# Nanobody variants against a Burkholderia ambifaria HicB-like antitoxin

The target is the HicB-like antitoxin of toxin-antitoxin system domain-containing protein from Burkholderia ambifaria, or possibly one domain of it.

Target sequence: MSTIMEFPIAIHKDDGSVYGVTVPDIPGVHSWGETIEDAIKNTGVAIASHVKTLIDLGEDAGFTCSTIEELAGKPDYAGAVWALVKVDIPVSRMTGNLKS

Starting nanobody (both chains numbered sequentially): QVQLVETGGGLVQAGGSLRLSCAASGNIANSIIMGWFRQAPGKQRELVAAIYLLGFTLYADSVKGRFTISRDNTKGSVYLQMNSLKPEDTAVYYCAAMTPSSPTRFDEYWGRGTQVTVSS

Folding the sequences together gives this model.
């Protein structure tokens, strides 16, 4: 069983670089892409894979999802392009010893 | 102060293998993500493979099952094992790393690239 969670992602690009992605609600997840569309796609995969890894290691994978409005006003995110990424989170992440 | 240096490129026959290495200096041994991009003449640069600090990996669809990325976190090194090479894999391969500079931003580091040429 799983639930769909929507994570805000902040996308930014300096000159001559790729688009970089920060996931404010999951500090260990970042991503990148040559286009905004690739960055969004890659971030969805990265979040799903990160959550799966935490569950496989027996770590806590519970998350709170912020709104873009809450985050976008912070000076540290100035200039970011925002998107929401839907990720299917397994409910089994809430039970112990699911290491595979 | 951070330098990324790629090695292992070269000329190889189709169906062959190469192993790319990326050595890092300075303070990127704990980068959140490291990986490989490639660019063929006249094409956009594309992500080939990435590996995160926790060990999960991403691959471009075109290389899945043929390429394997791995990482030595103690050395800050990343590797790309390329098997079953095709002429379409011909490109300059760039090592890249992302290191946090603040809670919301990163520094990106790039190598100079190494040429991989796959002849038929």
């Amino acid at each position: 069983m799983s639930t769909i969670m929507e994570f805000p992602i902040a996308i930014h690009k300096d000159d001559g670089s790729v688009y970089g992605v920060t996931v404010p609600d999951i500090p260990g997840v970042h991503s990148w892409g040559e286009t905004i569309e690739d960055a969004i796609k890659n971030t969805g995969v990265a979040i799903a894979s990160h959550v799966k890894t935490l569950i496989d290691l027996g770590e806590d994978a519970g998350f709170t999802c912020s709104t873009i409005e809450e985050l976008a006003g912070k000076p540290d995110y100035a200039g970011a392009v925002w998107a929401l990424v839907k990720v299917d989170i397994p409910v089994s992440r809430m039970t112990g010893n699911l290491k595979s | 102060q951070v330098q990324l240096v790629e090695t292992g490129g070269g000329l190889v026959q189709a169906g062959g293998s190469l192993r790319l290495s990326c050595a890092a200096s300075g303070n990127i041994a704990n980068s959140i993500i490291m990986g490989w991009f490639r660019q063929a003449p006249g094409k956009q640069r594309e992500l080939v493979a990435a590996i995160y600090l926790l060990g999960f990996t991403l691959y471009a669809d075109s290389v899945k099952g043929r390429f394997t990325i791995s990482r030595d976190n103690t050395k800050g090194s990343v590797y790309l094992q390329m098997n079953s090479l095709k002429p379409e894999d011909t490109a300059v391969y760039y090592c890249a790393a992302m290191t946090p500079s603040s809670p919301t931003r990163f520094d990106e580091y790039w190598g100079r690239g190494t040429q991989v040429t796959v002849s038929s």

All structures here are predicted, and each effect on binding is a computed judgment of the modelled interface, not a measurement.

## F106V

The starting nanobody is our first reference, the design a variant is compared with. Its CDR3 residue F106 rests against target G20 and H30. With valine there, the model finds binding about as likely, so the reference stays. V106 only grazes target H12 and H30, suggesting that the ring's contacts are dispensable.

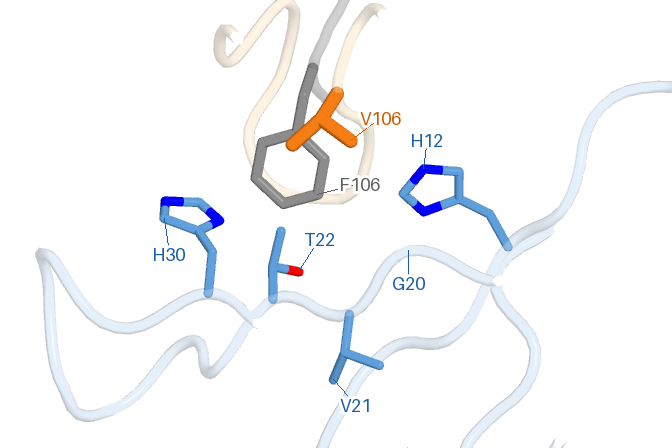
F106V near target H12, G20 and H30, with the old side chain gray, the new one orange and target residues blue. In every panel, a dashed line is a polar contact in that particular model; the discussion ignores those that don't recur across predictions.

## E108H

E108, also in CDR3, lies against target S17. Histidine leaves the predicted chance of binding essentially unchanged and is not kept. It skims target D14, S17 and V18. Binder P103 gains contact with target Y77 while binder R45 loses its salt bridge to target E34, changes that may offset each other.

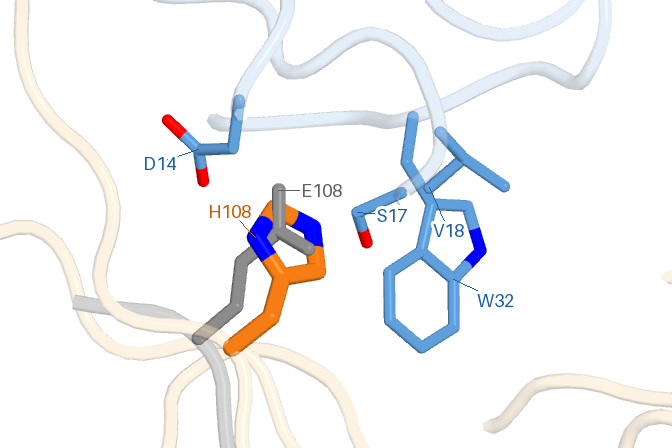
E108H beside target D14, S17 and V18.

## I32N

In CDR1, I32 leans on target H30. The asparagine variant is no more or less likely to bind, by the model, and is set aside. N32 hydrogen-bonds to the backbone of target G28, apparently an even trade for the nonpolar contact.

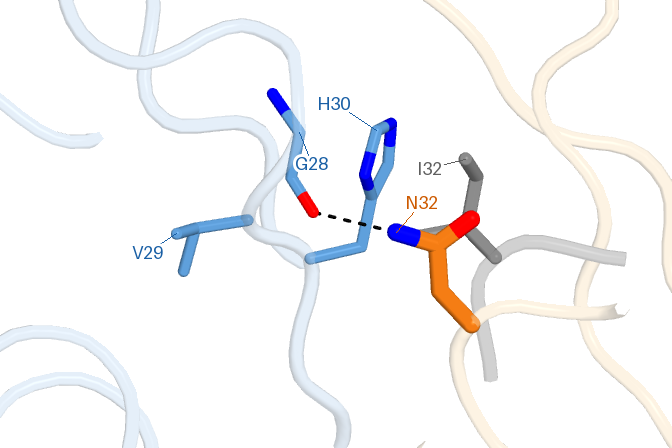
I32N with target G28 and H30.

## M98Q/T99S

In CDR3, M98 lies against target W32, while T99 has no stable partner. By the model, this variant is more likely to bind, and it becomes the reference.

Q98 keeps the W32 contact and also reaches target H30, hydrogen-bonding to it, whereas S99 merely brushes H30. Glutamine has roughly methionine's reach but ends in an amide, which plausibly suits a tryptophan with polar neighbours. Still, the replacements arrive together, so neither can take the credit alone.

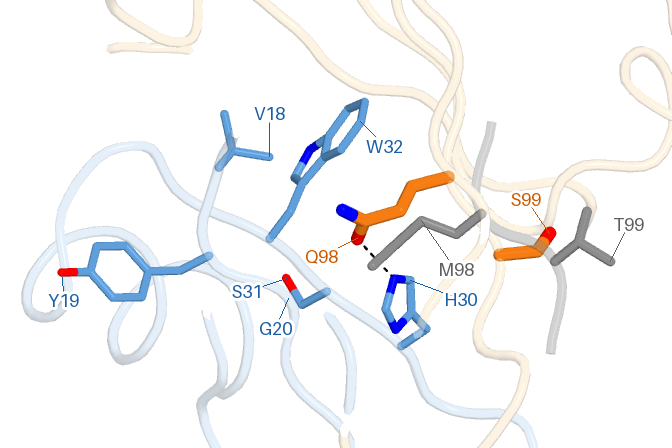
M98Q/T99S near target H30, S31 and W32.

## E108T

In the current reference, binder E108 hydrogen-bonds to target S17. Threonine makes the nanobody less likely to bind, by the model, and is dropped.

T108 bonds to target D14 and touches W32, but binder P100 leaves target H30, and binder P103 loses both its backbone bond to target T22 and its contact with D76. Since histidine was tolerated earlier, the trouble may be a short, branched side chain shifting CDR3, more than the lost charge.

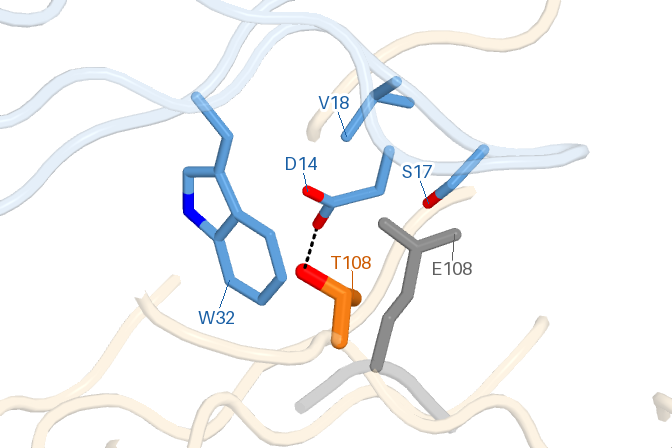
E108T among target D14, S17, V18 and W32.

## S31D

Binder S31, in CDR1, makes no lasting contact with the target. The model rates the aspartate variant more likely to bind, making it the new reference.

The backbone of D31 hydrogen-bonds to target H30. Binder Y52 gives up its bond to the H30 backbone and settles against target S31, binder L54 meets target H50, and binder E108 bonds to the backbone of target V18. Serine offers the same backbone groups, so aspartate probably acts indirectly, by favoring an adjusted pose.

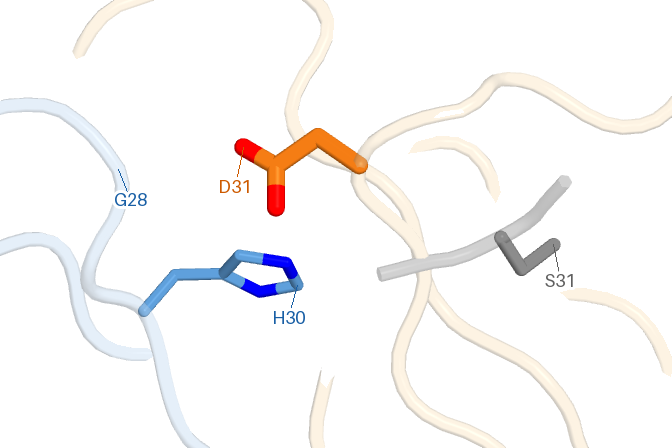
S31D near target G28 and H30, with the old binder laid onto the new pose.

## M34Q/S99N

Binder M34 and S99 make only glancing contact with target W32 and H30, respectively. Replacing both leaves the modelled likelihood of binding level, and the reference stands. Q34 and N99 remain just as peripheral, which may explain the indifference, although binder L58 picks up target V45.

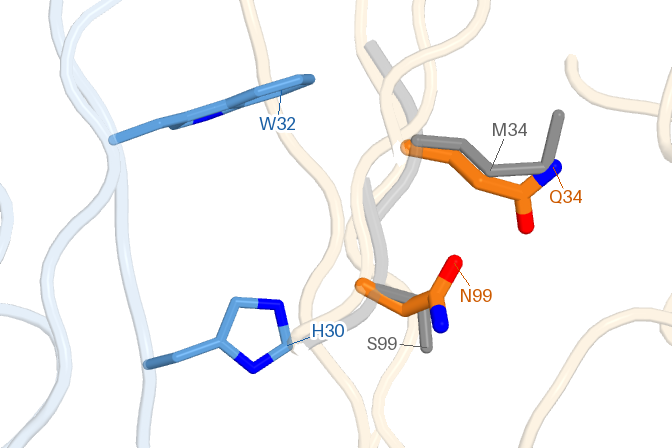
M34Q/S99N with target H30 and W32.

## A97T

A97 in CDR3 scarcely reaches target W32. With threonine, binding is about equally likely in the model, so alanine stays. T97 is similarly marginal, and a new contact between binder F56 and target A46 brings no evident benefit.

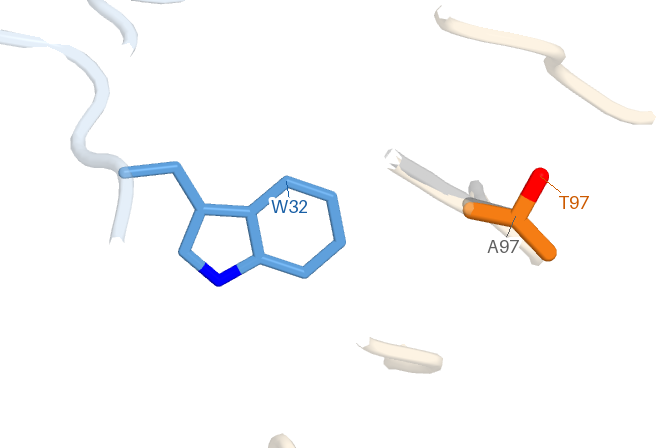
A97T near target W32.

## M34Y

Binder M34 still sits at the fringe of target W32. The tyrosine variant is more likely to bind, according to the model, and takes over as the reference.

Y34 itself hardly touches W32, so direct contact does not explain the gain. Elsewhere, binder F37, L53 and L58 gain target E34, G28 and V45, respectively, while binder I33 loses target S31. The ring may brace the nanobody's binding face in a way that methionine and glutamine do not.

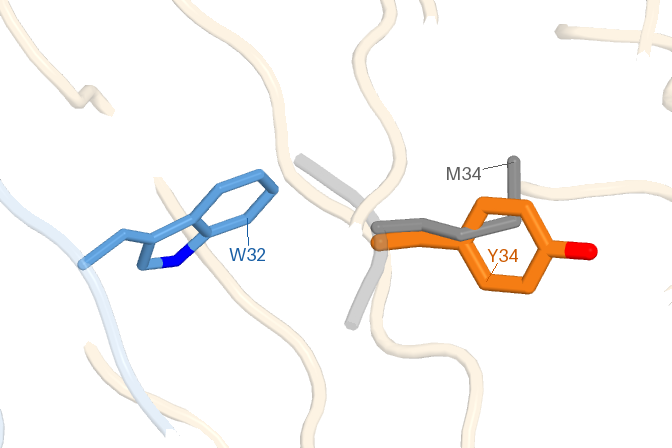
M34Y near target W32.

## I33V/T104G

Binder I33 spans target H30 and W32, and binder T104 sits against target Y77. By the model, the double replacement is far less likely to bind, and it is discarded.

V33 retains H30 but loses W32, and G104 trades Y77 for a bond from its backbone to target H12. Binder A50 also leaves W32, and binder Y52 loses a hydrogen bond to target S31. Thinner packing around the tryptophan and a floppier CDR3 are both plausible causes, which this variant cannot separate.

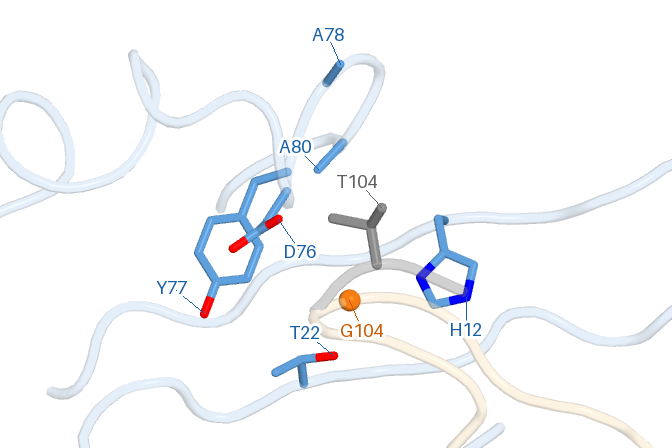
T104G with target H12, T22, D76 and Y77.

## A50V/F56D

In CDR2, A50 touches target W32, and F56 lies along a target helix at A46 and S49. This pair of replacements makes binding less likely in the model and is not carried forward.

V50 still touches W32. D56 keeps S49 and hydrogen-bonds to target T53 but loses A46, and binder L53 leaves target G28. Burying a carboxylate where a ring covered the helix could be costly, though crowding by valine may also contribute.

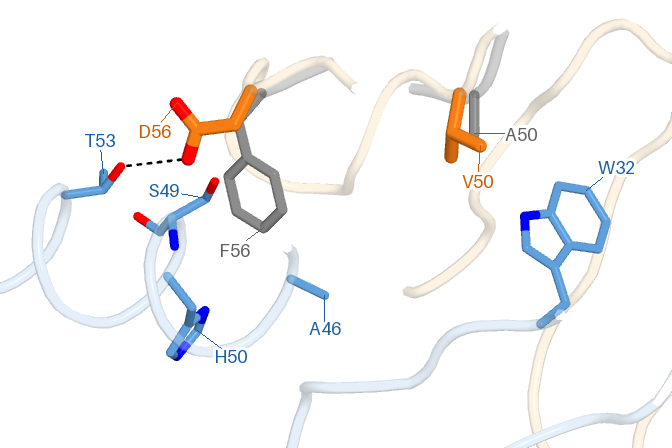
A50V/F56D with target W32, A46, S49 and T53.

## S99V

Binder S99 lightly brushes target H30. Valine has no clear effect on how likely the model finds binding, and serine remains. V99 has no consistent partner, which, together with the earlier asparagine, suggests that this side chain matters little.

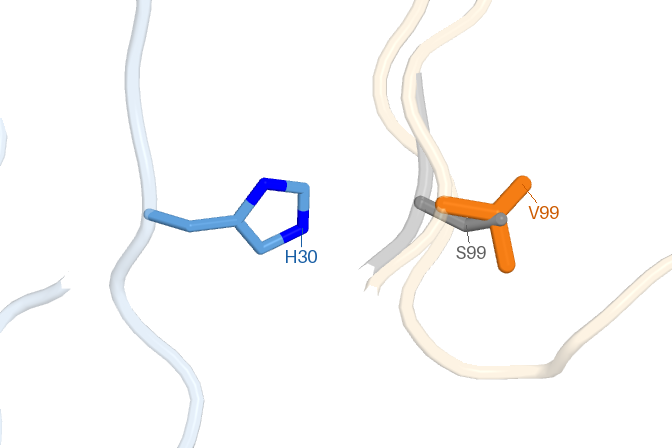
S99V near target H30.

## P103Q

Binder P103 contacts target D76 and Y77, and its backbone bonds to target T22. The glutamine variant is about as likely to bind, by the model, so the reference holds. Q103 preserves those contacts and adds a hydrogen bond to Y77, perhaps only compensating for the loss of proline's rigidity.

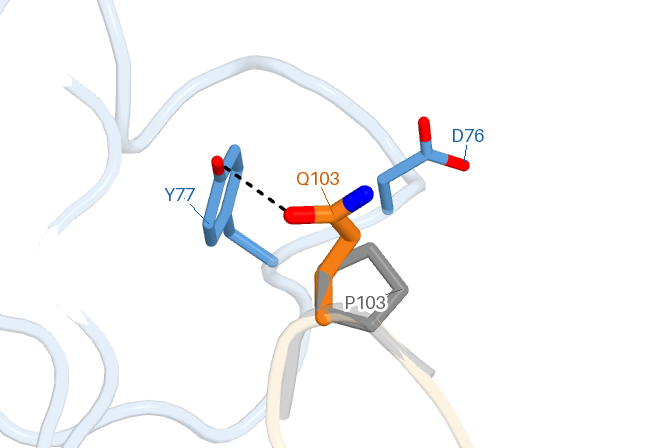
P103Q beside target D76 and Y77.

## F106V on the current reference

Binder F106 now covers target G20, V21, T22 and H30. In this setting the valine variant is more likely to bind, by the model, and becomes the reference.

V106 rests against target H12. Binder R45 gains a bond to the backbone of target S17, binder Q98 reaches target S31, and binder T104 reaches target A10, although binder L58 and P103 lose target V45 and D76. The smaller side chain may let CDR3 settle against the strands. As the same replacement was neutral at first, its benefit appears to depend on the changes adopted since.

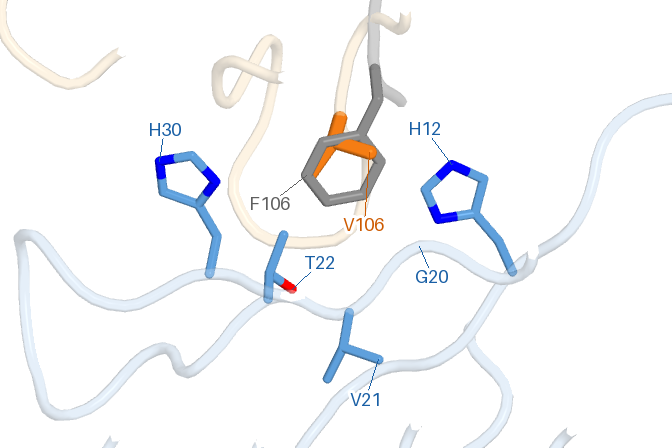
F106V with target H12, G20, V21, T22 and H30.

## L58G

L58 in CDR2 meets N42 on the target helix. With glycine, the model considers the nanobody less likely to bind, so leucine stays. G58 makes no stable contact, and binder Y52 and Q98 lose interactions with target S31, as though the leucine helps seat the wider interface.

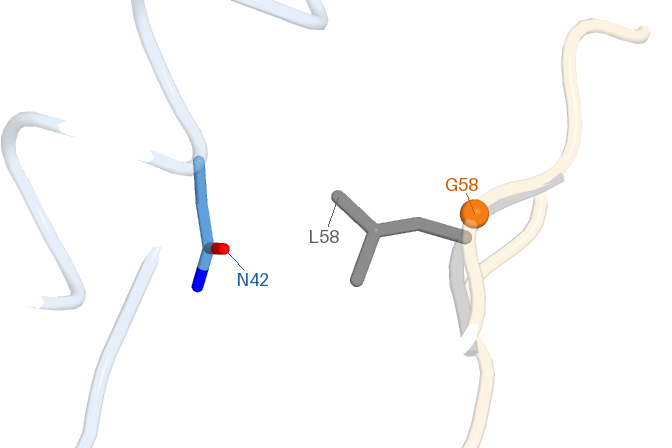
L58G near target N42.

## L58V

Here valine replaces the same leucine, the partner of target N42. This variant is less likely to bind, by the model, and is not retained. V58 only grazes target V45, binder F56 shifts from V45 toward target H50, and binder T104 loses target W82. Taken with glycine, this suggests that the position needs leucine's reach, and that being hydrophobic is not enough.

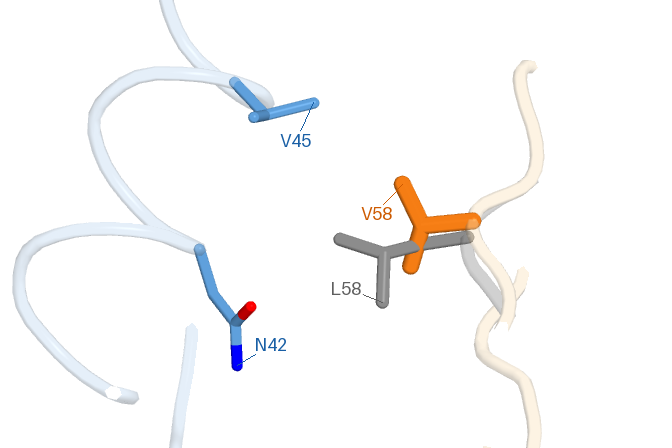
L58V with target N42 and V45.

## D31E

Binder D31 bonds to target H30 through its backbone. Glutamate leaves binding about as likely in the model, and aspartate is kept. E31 makes the same bond, consistent with side-chain length mattering little here, although binder E108 loses its bond to the target V18 backbone.

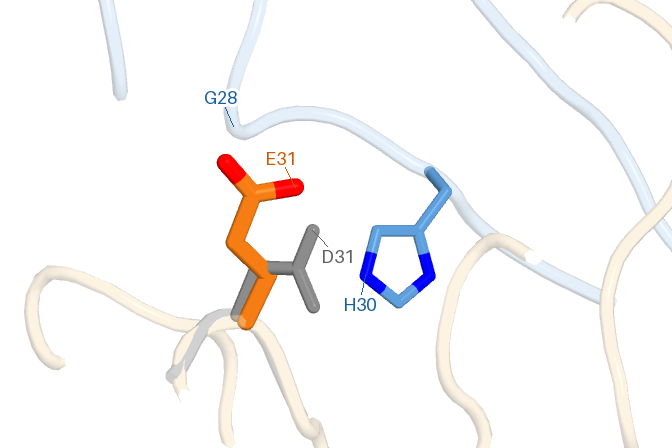
D31E near target G28 and H30.

## The final design

The best design carries S31D/M34Y/M98Q/T99S/F106V. By the model, it is far more likely to bind than the starting nanobody, and its interface is predicted with confidence.

Final sequence: QVQLVETGGGLVQAGGSLRLSCAASGNIANDIIYGWFRQAPGKQRELVAAIYLLGFTLYADSVKGRFTISRDNTKGSVYLQMNSLKPEDTAVYYCAAQSPSSPTRVDEYWGRGTQVTVSS

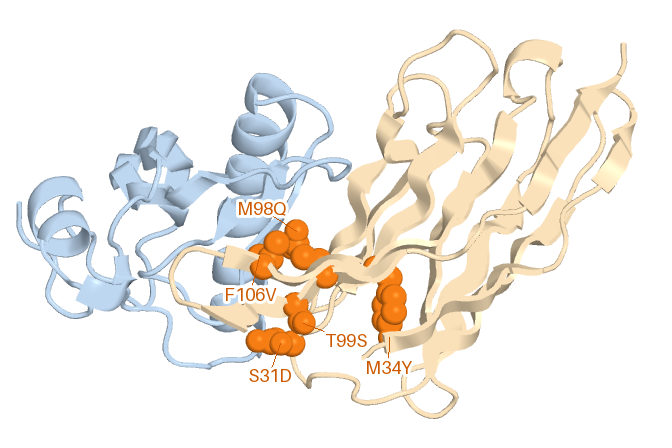
The whole final complex, with the target pale blue, the binder pale orange and side chains that differ from the start as orange spheres.

## What this target wants

The predictions favor a binder centred on the target's H30–W32 strand. Binder I33, F37, A50 and A96 surround W32 with nonpolar groups, while Q98 and Y52 supply hydrogen bonds to the strand. An acidic residue at binder position 31 and tyrosine at 34 are favored, probably through their effects on the pose.

Along the target helix, the modelled interface uses large hydrophobic side chains: binder L54, F56 and L58. On the CDR3 side, binder P103 and T104 meet target Y77, and valine at 106 is preferred once the other replacements are present. Binder R45 and R105 form salt bridges with target E34 and D14, though neither arginine is tested by replacement.

Binder positions 32, 97, 99 and 103 appear tolerant of the replacements tried. The predictions argue against shortening binder L58, placing threonine at 108, and the pairs A50V/F56D and especially I33V/T104G, whose individual effects remain unresolved.